# A nanobody against a HicA toxin, mutation by mutation

How does a protein grip a surface where charged and greasy groups sit side by side? This site mixes arginines and an aspartate with leucine, isoleucine and tyrosine. Charged groups give up water at a cost, while nonpolar ones need a partner of matching shape.

The target is a bacterial addiction module toxin of the HicA family, and the binder is a nanobody (VHH). All structures and binding effects here are computed, and none has been tested by experiment.

Target sequence: MKYGELTKKLRRLGIEFRRQARGSHEIWWDPKRKLYTVIPNHPGKEIKRKTLAGILRDFGLKEDDLGRL

Starting nanobody: QVQLVESGGGVVQAGGSLRLSCAASGSVISTYDVAWYRQAPGNVRRLVAAIDRRDGSTNYEDSVRGRFTISRDNAENTVSLQMNSLKPEDTAIYYCNVNRFDDDTDFFFNSWGQGTQVTVSS

Predicted starting complex, target first:
Amino acid sequence: MKYGELTKKLRRLGIEFRRQARGSHEIWWDPKRKLYTVIPNHPGKEIKRKTLAGILRDFGLKEDDLGRL
Amino acid sequence: QVQLVESGGGVVQAGGSLRLSCAASGSVISTYDVAWYRQAPGNVRRLVAAIDRRDGSTNYEDSVRGRFTISRDNAENTVSLQMNSLKPEDTAIYYCNVNRFDDDTDFFFNSWGQGTQVTVSS
């Protein structure tokens, strides 16, 4: 899954870009639940499997939750 | 690394009470925002109650306000959720959470417990 697909799906769950951090890292958050994560923005590259799992875990999500979006 | 272990879940009749406990190891919970979340089947985790690390202020989901009380014990390194007047719609897996985000330093930390089942029968 690439950055563009992941972030599009997260927005449908109400998760938003908050701000740019160091390098390619971006702070994303769910304002209703006040949960945060860091997402690397590498256009055109697949997000590493462990990075994706960590992003989903930070929001208490599983890959199945994304499959419906 | 912070490890969180929930306990106190179980089956209870509607109108009953339960007290959930979350024991933390590997770090001091007073340095984090602490919270309880819950997840019913087919839903995402939703906030139940939280304590702000800085001023100790509490926040509750509207459906539990007045029935549930979050507390922490810094000496025991635990966070608890007292649940009174339980309803069938409170049935869920309850998760302990610690988190911290410092905008000024980009410090970020988030940890979840394994969850404890609470089932409220009518």

Numbering runs sequentially along each chain, without an antibody scheme. Every mutation falls in the nanobody's CDR3 loop, and each variant is built on and compared with the current lead, initially the starting design.

## Phe101→Trp and Asn110→Lys

What do a larger ring and a positive charge do? Phe101 rests against the target's Ile27 and Tyr36, while Asn110 hydrogen-bonds to the backbone of its Asp58.

Result: Predicted affinity decreases sharply. The model finds no reliable pose, so neither mutation can be singled out.

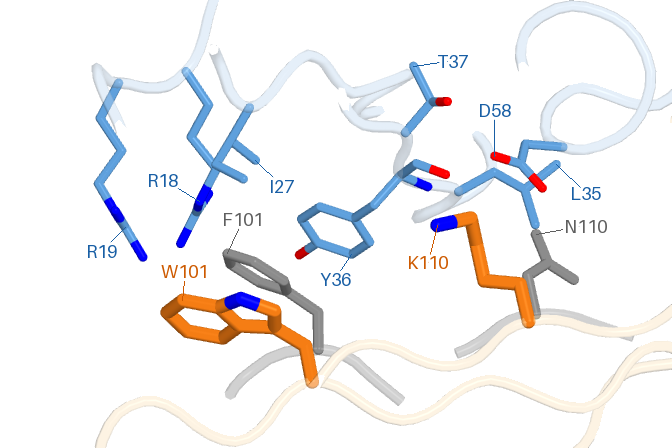
Phe101→Trp and Asn110→Lys overlaid on the earlier pose near target Ile27, Tyr36 and Asp58, with old side chains gray, new ones orange and target residues blue. Here and below, any dashes link polar atoms that lie close in one sampled model; the text counts only contacts that most of the models share.

## Asp103→Trp

Can an aromatic ring stand in for an acid? Asp103 forms salt bridges with the target's Arg18 and Arg19, and its backbone hydrogen-bonds to Arg19.

Result: The mutation is predicted to weaken binding, and the pose is uncertain. Tryptophan can stack with arginine but cannot offset its charge, a likely reason.

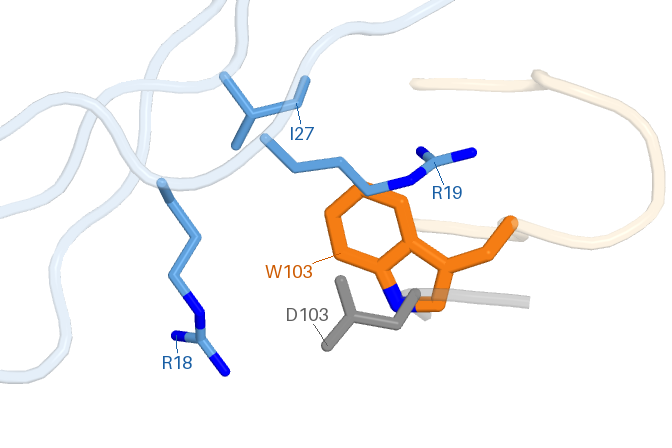
Asp103→Trp beside target Arg18, Arg19 and Ile27.

## Asn97→Phe and Phe108→Leu

What if one position gains a ring and another gives one up? Asn97 only grazes the target's Leu35, and Phe108 lies against its Tyr36, Thr37 and Asp58.

Result: The pair is predicted to improve binding and becomes the current lead. Phe97 settles against Leu35, plausibly a better partner for that greasy side chain than an amide. Leu108 keeps Tyr36 and Thr37 but leaves Asp58, where the hydrogen bond from the binder's Asn110 shifts from backbone to side chain. Either mutation could supply the gain.

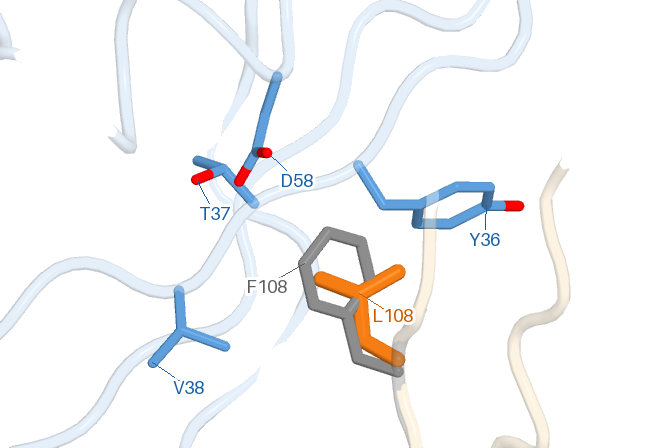
Phe108→Leu beside target Tyr36, Thr37, Val38 and Asp58.

## Phe101→Ile and Asp106→Ala

How do two smaller, nonpolar side chains fare? In the current lead, Phe101 touches the target's Arg18, Ile27 and Tyr36, and Asp106 forms a salt bridge with its Arg19.

Result: The modelled interaction gets much weaker, with no trustworthy pose. Losing the ring, the charge or both could be responsible.

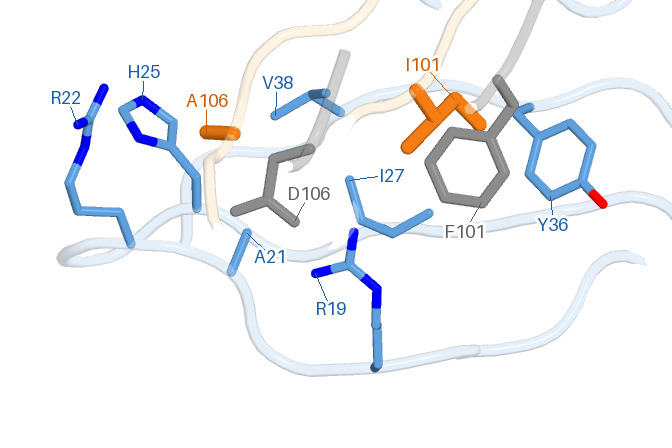
Phe101→Ile and Asp106→Ala near target Arg19, Ala21, Ile27 and Tyr36.

## Phe101→Ile and Asp106→Leu

What about leucine at 106 alongside the same isoleucine? The variant again replaces the ring over target Ile27 and Tyr36 and the acid facing target Arg19.

Result: This is computed to be strongly unfavorable, and its placement is doubtful. Extra bulk at 106 brings no rescue, though the shared Ile101 could account for both results.

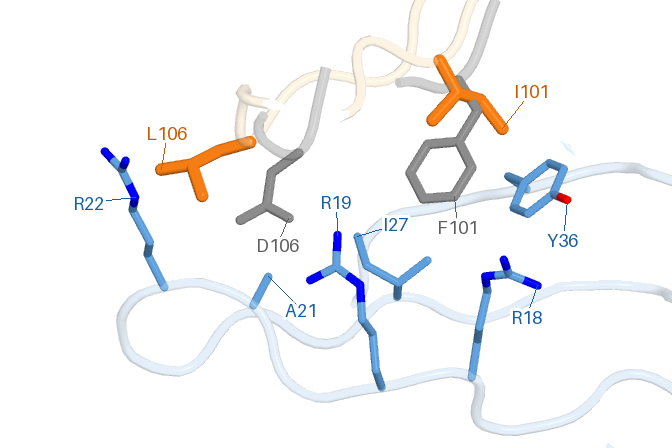
Asp106→Leu and Phe101→Ile overlaid on the earlier pose near target Arg19, Ile27 and Tyr36.

## Asp103→Lys and Asn110→Tyr

What follows from a reversed charge and an added ring? Asp103 pairs with the target's Arg18 and Arg19, while Asn110 nestles against its Asp58 and hydrogen-bonds to it.

Result: The combination is predicted to impair binding severely, and no dependable pose emerges. The arginines probably repel lysine, but tyrosine may contribute too.

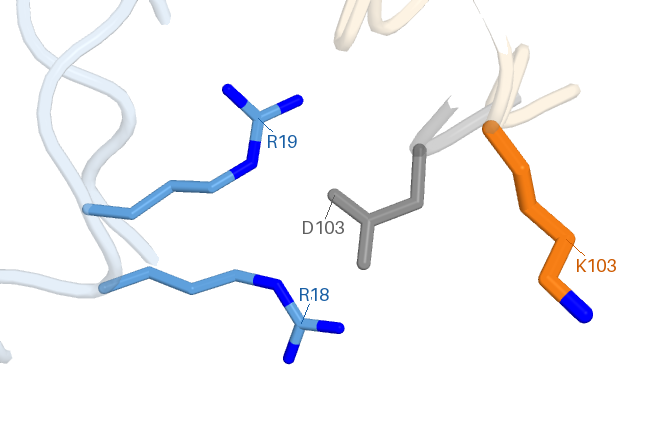
Asp103→Lys overlaid on the earlier pose beside target Arg18 and Arg19.

## Asp106→Asn

Does charge matter when shape stays nearly constant? Asparagine is the neutral counterpart of Asp106, which forms a salt bridge with the target's Arg19.

Result: Predicted affinity decreases steeply. Asn106 hydrogen-bonds to Arg19 and touches target Ala21, but the salt bridge is gone. Elsewhere, the binder's Asn110 trades its bond to target Asp58 for one to the Tyr36 backbone, and binder Trp112 loses target Gly60. The charge seems to help hold the wider interface in place.

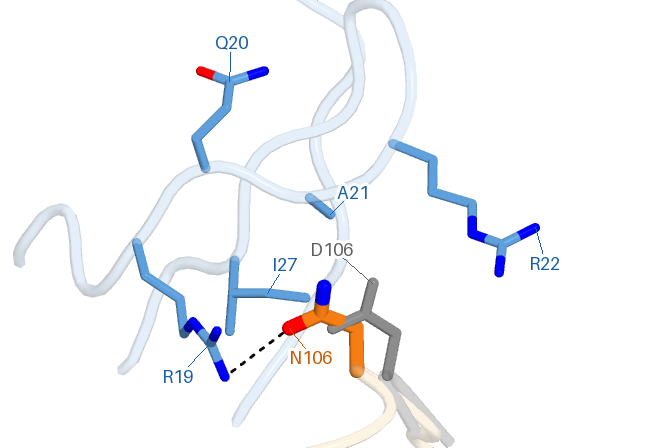
Asp106→Asn beside target Arg19, Ala21 and Arg22.

## Asn110→Ser

How does a shorter polar side chain compare? Asn110 both hydrogen-bonds to the target's Asp58 and fits closely against it.

Result: The modelled interaction gets weaker. Ser110 keeps the hydrogen bond but not the close fit, suggesting that asparagine's size counts as well as its polarity.

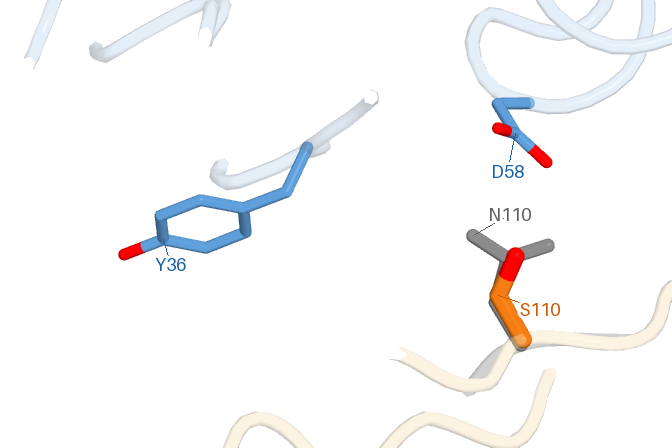
Asn110→Ser beside target Tyr36 and Asp58.

## Asp103→Glu and Leu108→Arg

What does a longer acid do alongside a new base? Asp103 engages the target's Arg18 and Arg19, and Leu108 covers its Tyr36 and Thr37.

Result: The variant is predicted to weaken binding greatly, and the model cannot place it reliably. Glutamate preserves the charge, so arginine at a nonpolar contact is the likelier cause, though it is not isolated.

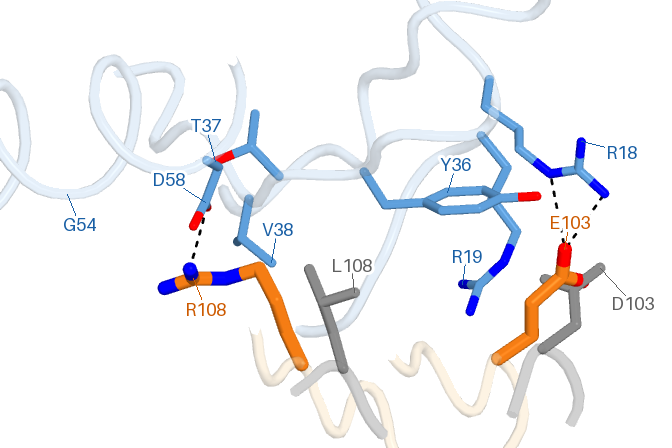
Leu108→Arg and Asp103→Glu near target Arg18, Arg19, Tyr36 and Thr37.

## Asp106→Asn and Asn110→Tyr

How does the neutral amide at 106 behave with tyrosine at 110? The original residues bond to the target's Arg19 and Asp58, respectively.

Result: Predicted affinity decreases by a wide margin, and the pose is unresolved. Asn106 alone already carries a large penalty, so this says little about tyrosine.

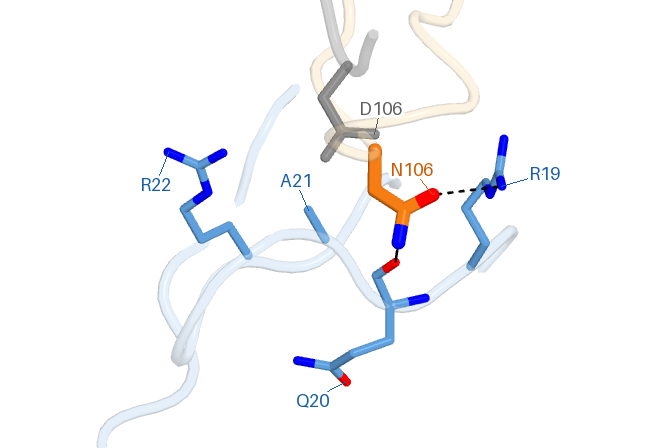
Asp106→Asn near target Arg19, Gln20, Ala21 and Arg22.

## Leu108→Glu

Does an acid suit position 108 on this arginine-rich target? Leu108 sits against the target's Tyr36 and Thr37.

Result: The change is computed to be highly unfavorable, with no convincing pose. A carboxylate here would probably shed water without gaining a charged partner, which also fits the arginine variant.

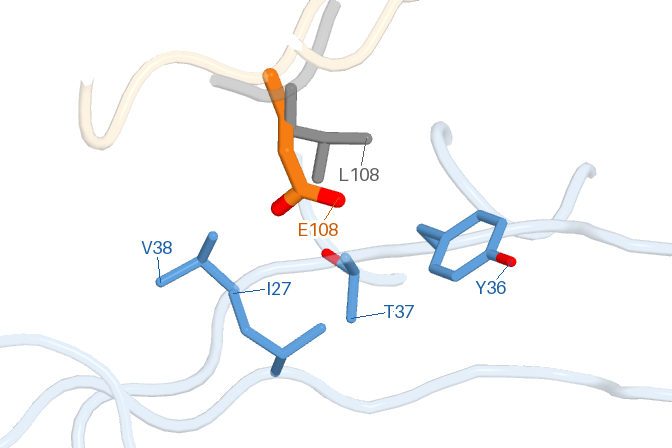
Leu108→Glu overlaid on the earlier pose near target Tyr36, Thr37 and Val38.

## Phe101→Leu and Asn110→Ser

What happens when both side chains shrink? Phe101 contacts the target's Arg18, Ile27 and Tyr36, and Asn110 sits against its Asp58.

Result: Together they are predicted to impair binding. Leu101 keeps Ile27 and Tyr36 but loses Arg18, and Ser110 retains only the hydrogen bond. Serine alone gives a comparable outcome, leaving leucine's effect unclear.

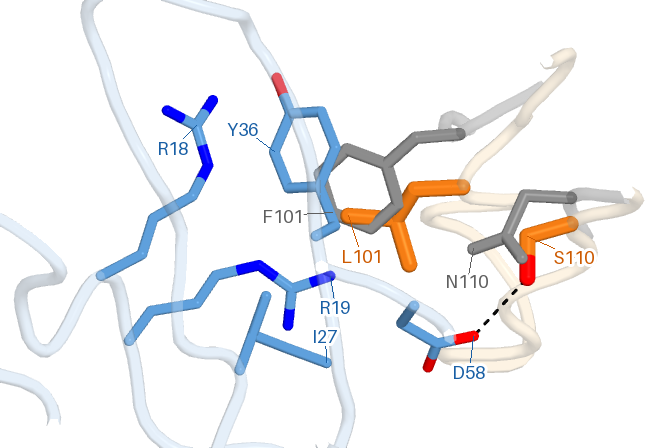
Phe101→Leu and Asn110→Ser near target Arg18, Ile27, Tyr36 and Asp58.

## Leu108→Phe and Asn110→Ser

How does the original ring at 108 pair with serine at 110? Leu108 meets the target's Tyr36 and Thr37, next to the bond from Asn110 to target Asp58.

Result: The modelled interaction gets far weaker. Phe108 additionally reaches target Val38 and Asp58, and Ser110 keeps its hydrogen bond. The drop exceeds that for serine alone, suggesting that leucine suits this background better, although the contacts do not show why.

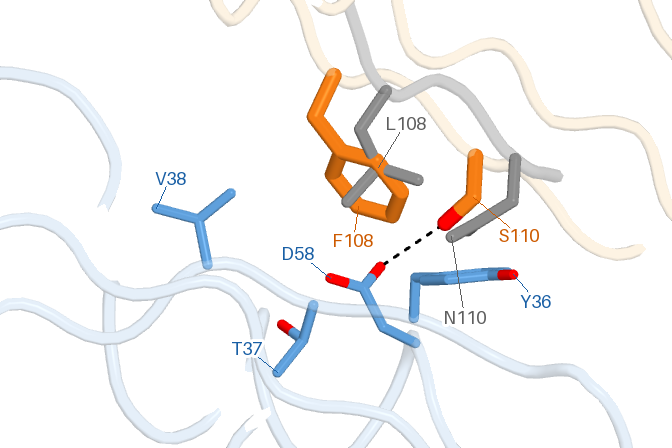
Leu108→Phe and Asn110→Ser beside target Tyr36, Thr37, Val38 and Asp58.

## Asp103→Glu and Ser111→Lys

What does the longer acid do with a lysine at 111? Asp103 bridges the target's Arg18 and Arg19, while Ser111 merely brushes its Arg57.

Result: Predicted affinity increases, and this variant becomes the current lead. Glu103 keeps the salt bridges and backbone hydrogen bond, Lys111 makes no lasting target contact, and binder Asn110 gains a bond to the target's Tyr36 backbone. Glutamate's reach may ease the geometry, but neither mutation is tested alone.

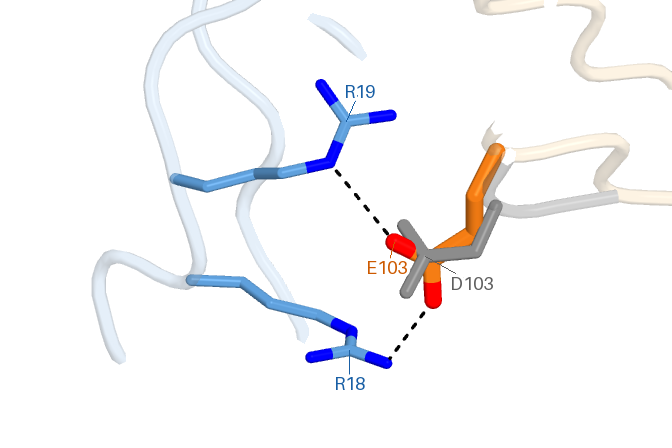
Asp103→Glu beside target Arg18 and Arg19.

## Phe101→Leu and Asp106→Gln

How do leucine and a longer amide compare with the ring and acid? Phe101 lies on the target's Ile27 and Tyr36. Asp106 now pairs with target Arg19, touches Ala21 and hydrogen-bonds to the Arg22 backbone.

Result: The pair is computed to be unfavorable. Leu101 keeps the same partners, and Gln106 retains Ala21 and Arg22. The missing salt bridge to Arg19 is a plausible cause, though leucine may share the cost.

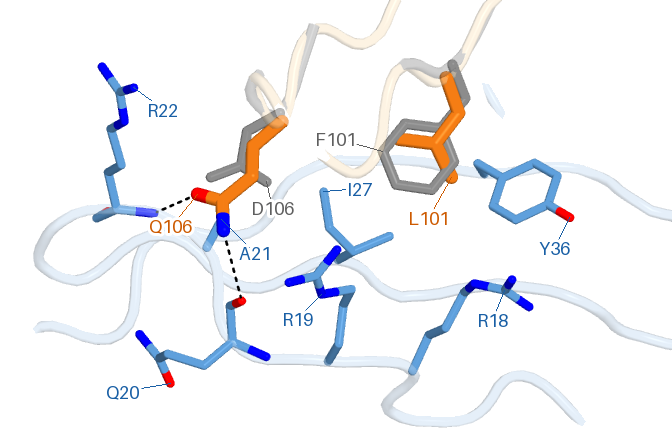
Asp106→Gln and Phe101→Leu near target Arg19, Arg22, Ile27 and Tyr36.

## Phe97→Pro and Phe101→Leu

What if both rings give way to aliphatic residues? Phe97 leans on the target's Leu35, and Phe101 on its Ile27 and Tyr36.

Result: This is predicted to weaken binding substantially, with no credible pose. Other Leu101 variants keep a defined pose, which points toward proline, perhaps through a distorted backbone at the loop's base.

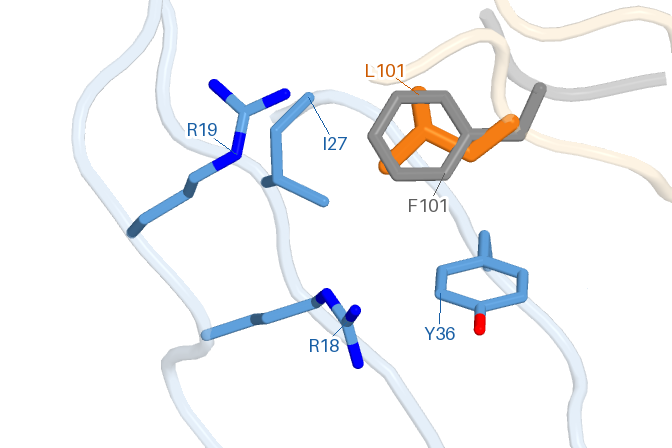
Phe101→Leu near target Arg18, Ile27 and Tyr36.

## Phe101→Tyr and Asp106→Glu

How do two conservative mutations fare? One adds a hydroxyl to the ring facing target Ile27 and Tyr36, and the other lengthens the acid that meets target Arg19, Ala21 and Arg22.

Result: Predicted affinity decreases markedly. Both residues keep their partners, and Glu106 even adds a salt bridge to Arg22. The binder's Glu103 presses closer to Arg19 but loses its backbone hydrogen bond there. That hints at a shifted loop, yet the contacts do not explain so large a drop.

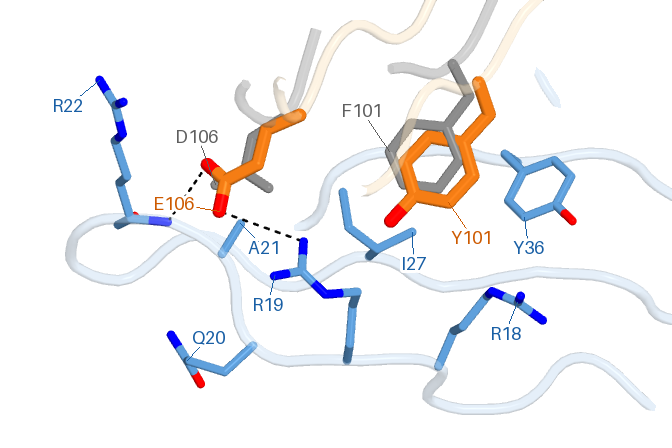
Asp106→Glu and Phe101→Tyr near target Arg19, Arg22, Ile27 and Tyr36.

## Asn99→Gln

What difference does one extra methylene make? Asn99 has no persistent contact with the target.

Result: The mutation is predicted to strengthen binding and is carried forward. Gln99 hydrogen-bonds to the backbone of the target's Lys34 and Tyr36, probably because its amide now reaches that strand. Meanwhile, binder Val44 moves from target Arg33 to Leu61, and binder Asp106 lets go of target Ala21 and Arg22 while keeping Arg19.

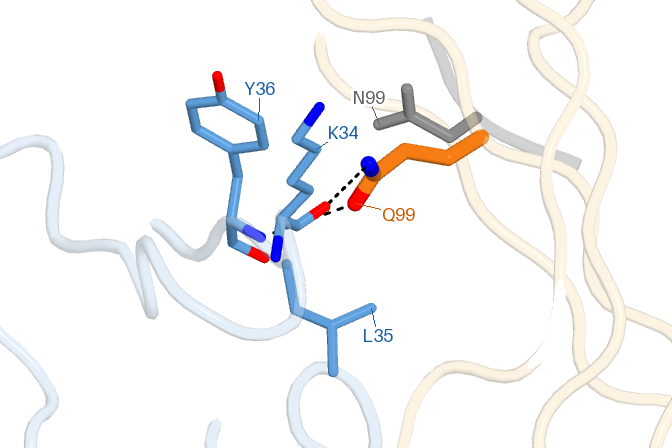
Asn99→Gln beside target Lys34, Leu35 and Tyr36.

## What this target wants from a binder

The best design overall carries Asn97→Phe, Asn99→Gln, Asp103→Glu, Phe108→Leu and Ser111→Lys. Its predicted binding is far stronger than that of the starting design, and its interface is modelled with confidence.

Final nanobody: QVQLVESGGGVVQAGGSLRLSCAASGSVISTYDVAWYRQAPGNVRRLVAAIDRRDGSTNYEDSVRGRFTISRDNAENTVSLQMNSLKPEDTAIYYCFVQRFDEDTDFLFNKWGQGTQVTVSS

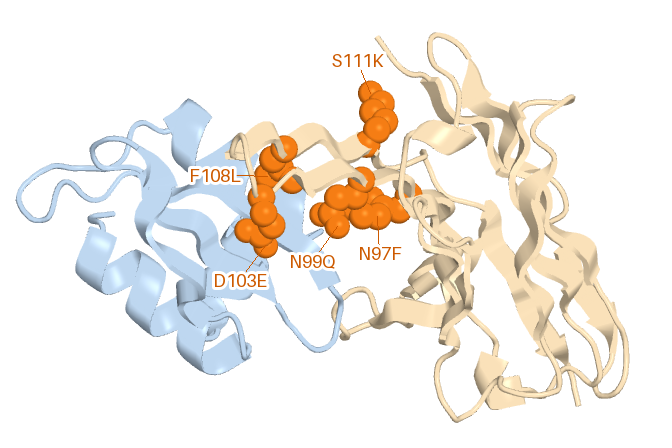
The final complex, with the target pale blue, the binder pale orange and side chains that differ from the start as orange spheres.

The predictions favor acids facing the target's Arg18 and Arg19: glutamate or aspartate at binder position 103, and aspartate at 106. They favor nonpolar cover for the neighboring strands, with Phe97 on target Leu35, Phe101 on target Ile27 and Tyr36, and Leu108 on target Tyr36 and Thr37. Amides supply the hydrogen bonds, Gln99 to the target's strand backbone and Asn110 to its Arg57 and Asp58.

The nanobody's framework, never varied here, completes the interface. Its Tyr37, Val44, Arg45 and Trp112 together engage the target's Arg33, Leu35, Arg57, Gly60 and Leu61.

The predictions argue against removing either acid, placing a charge at 108 or shortening 110 to serine. Replacements for Phe101 and proline at 97 also look risky, though they appear only in paired mutations. Extra contacts alone are a poor guide, since several variants gain them and still lose predicted affinity.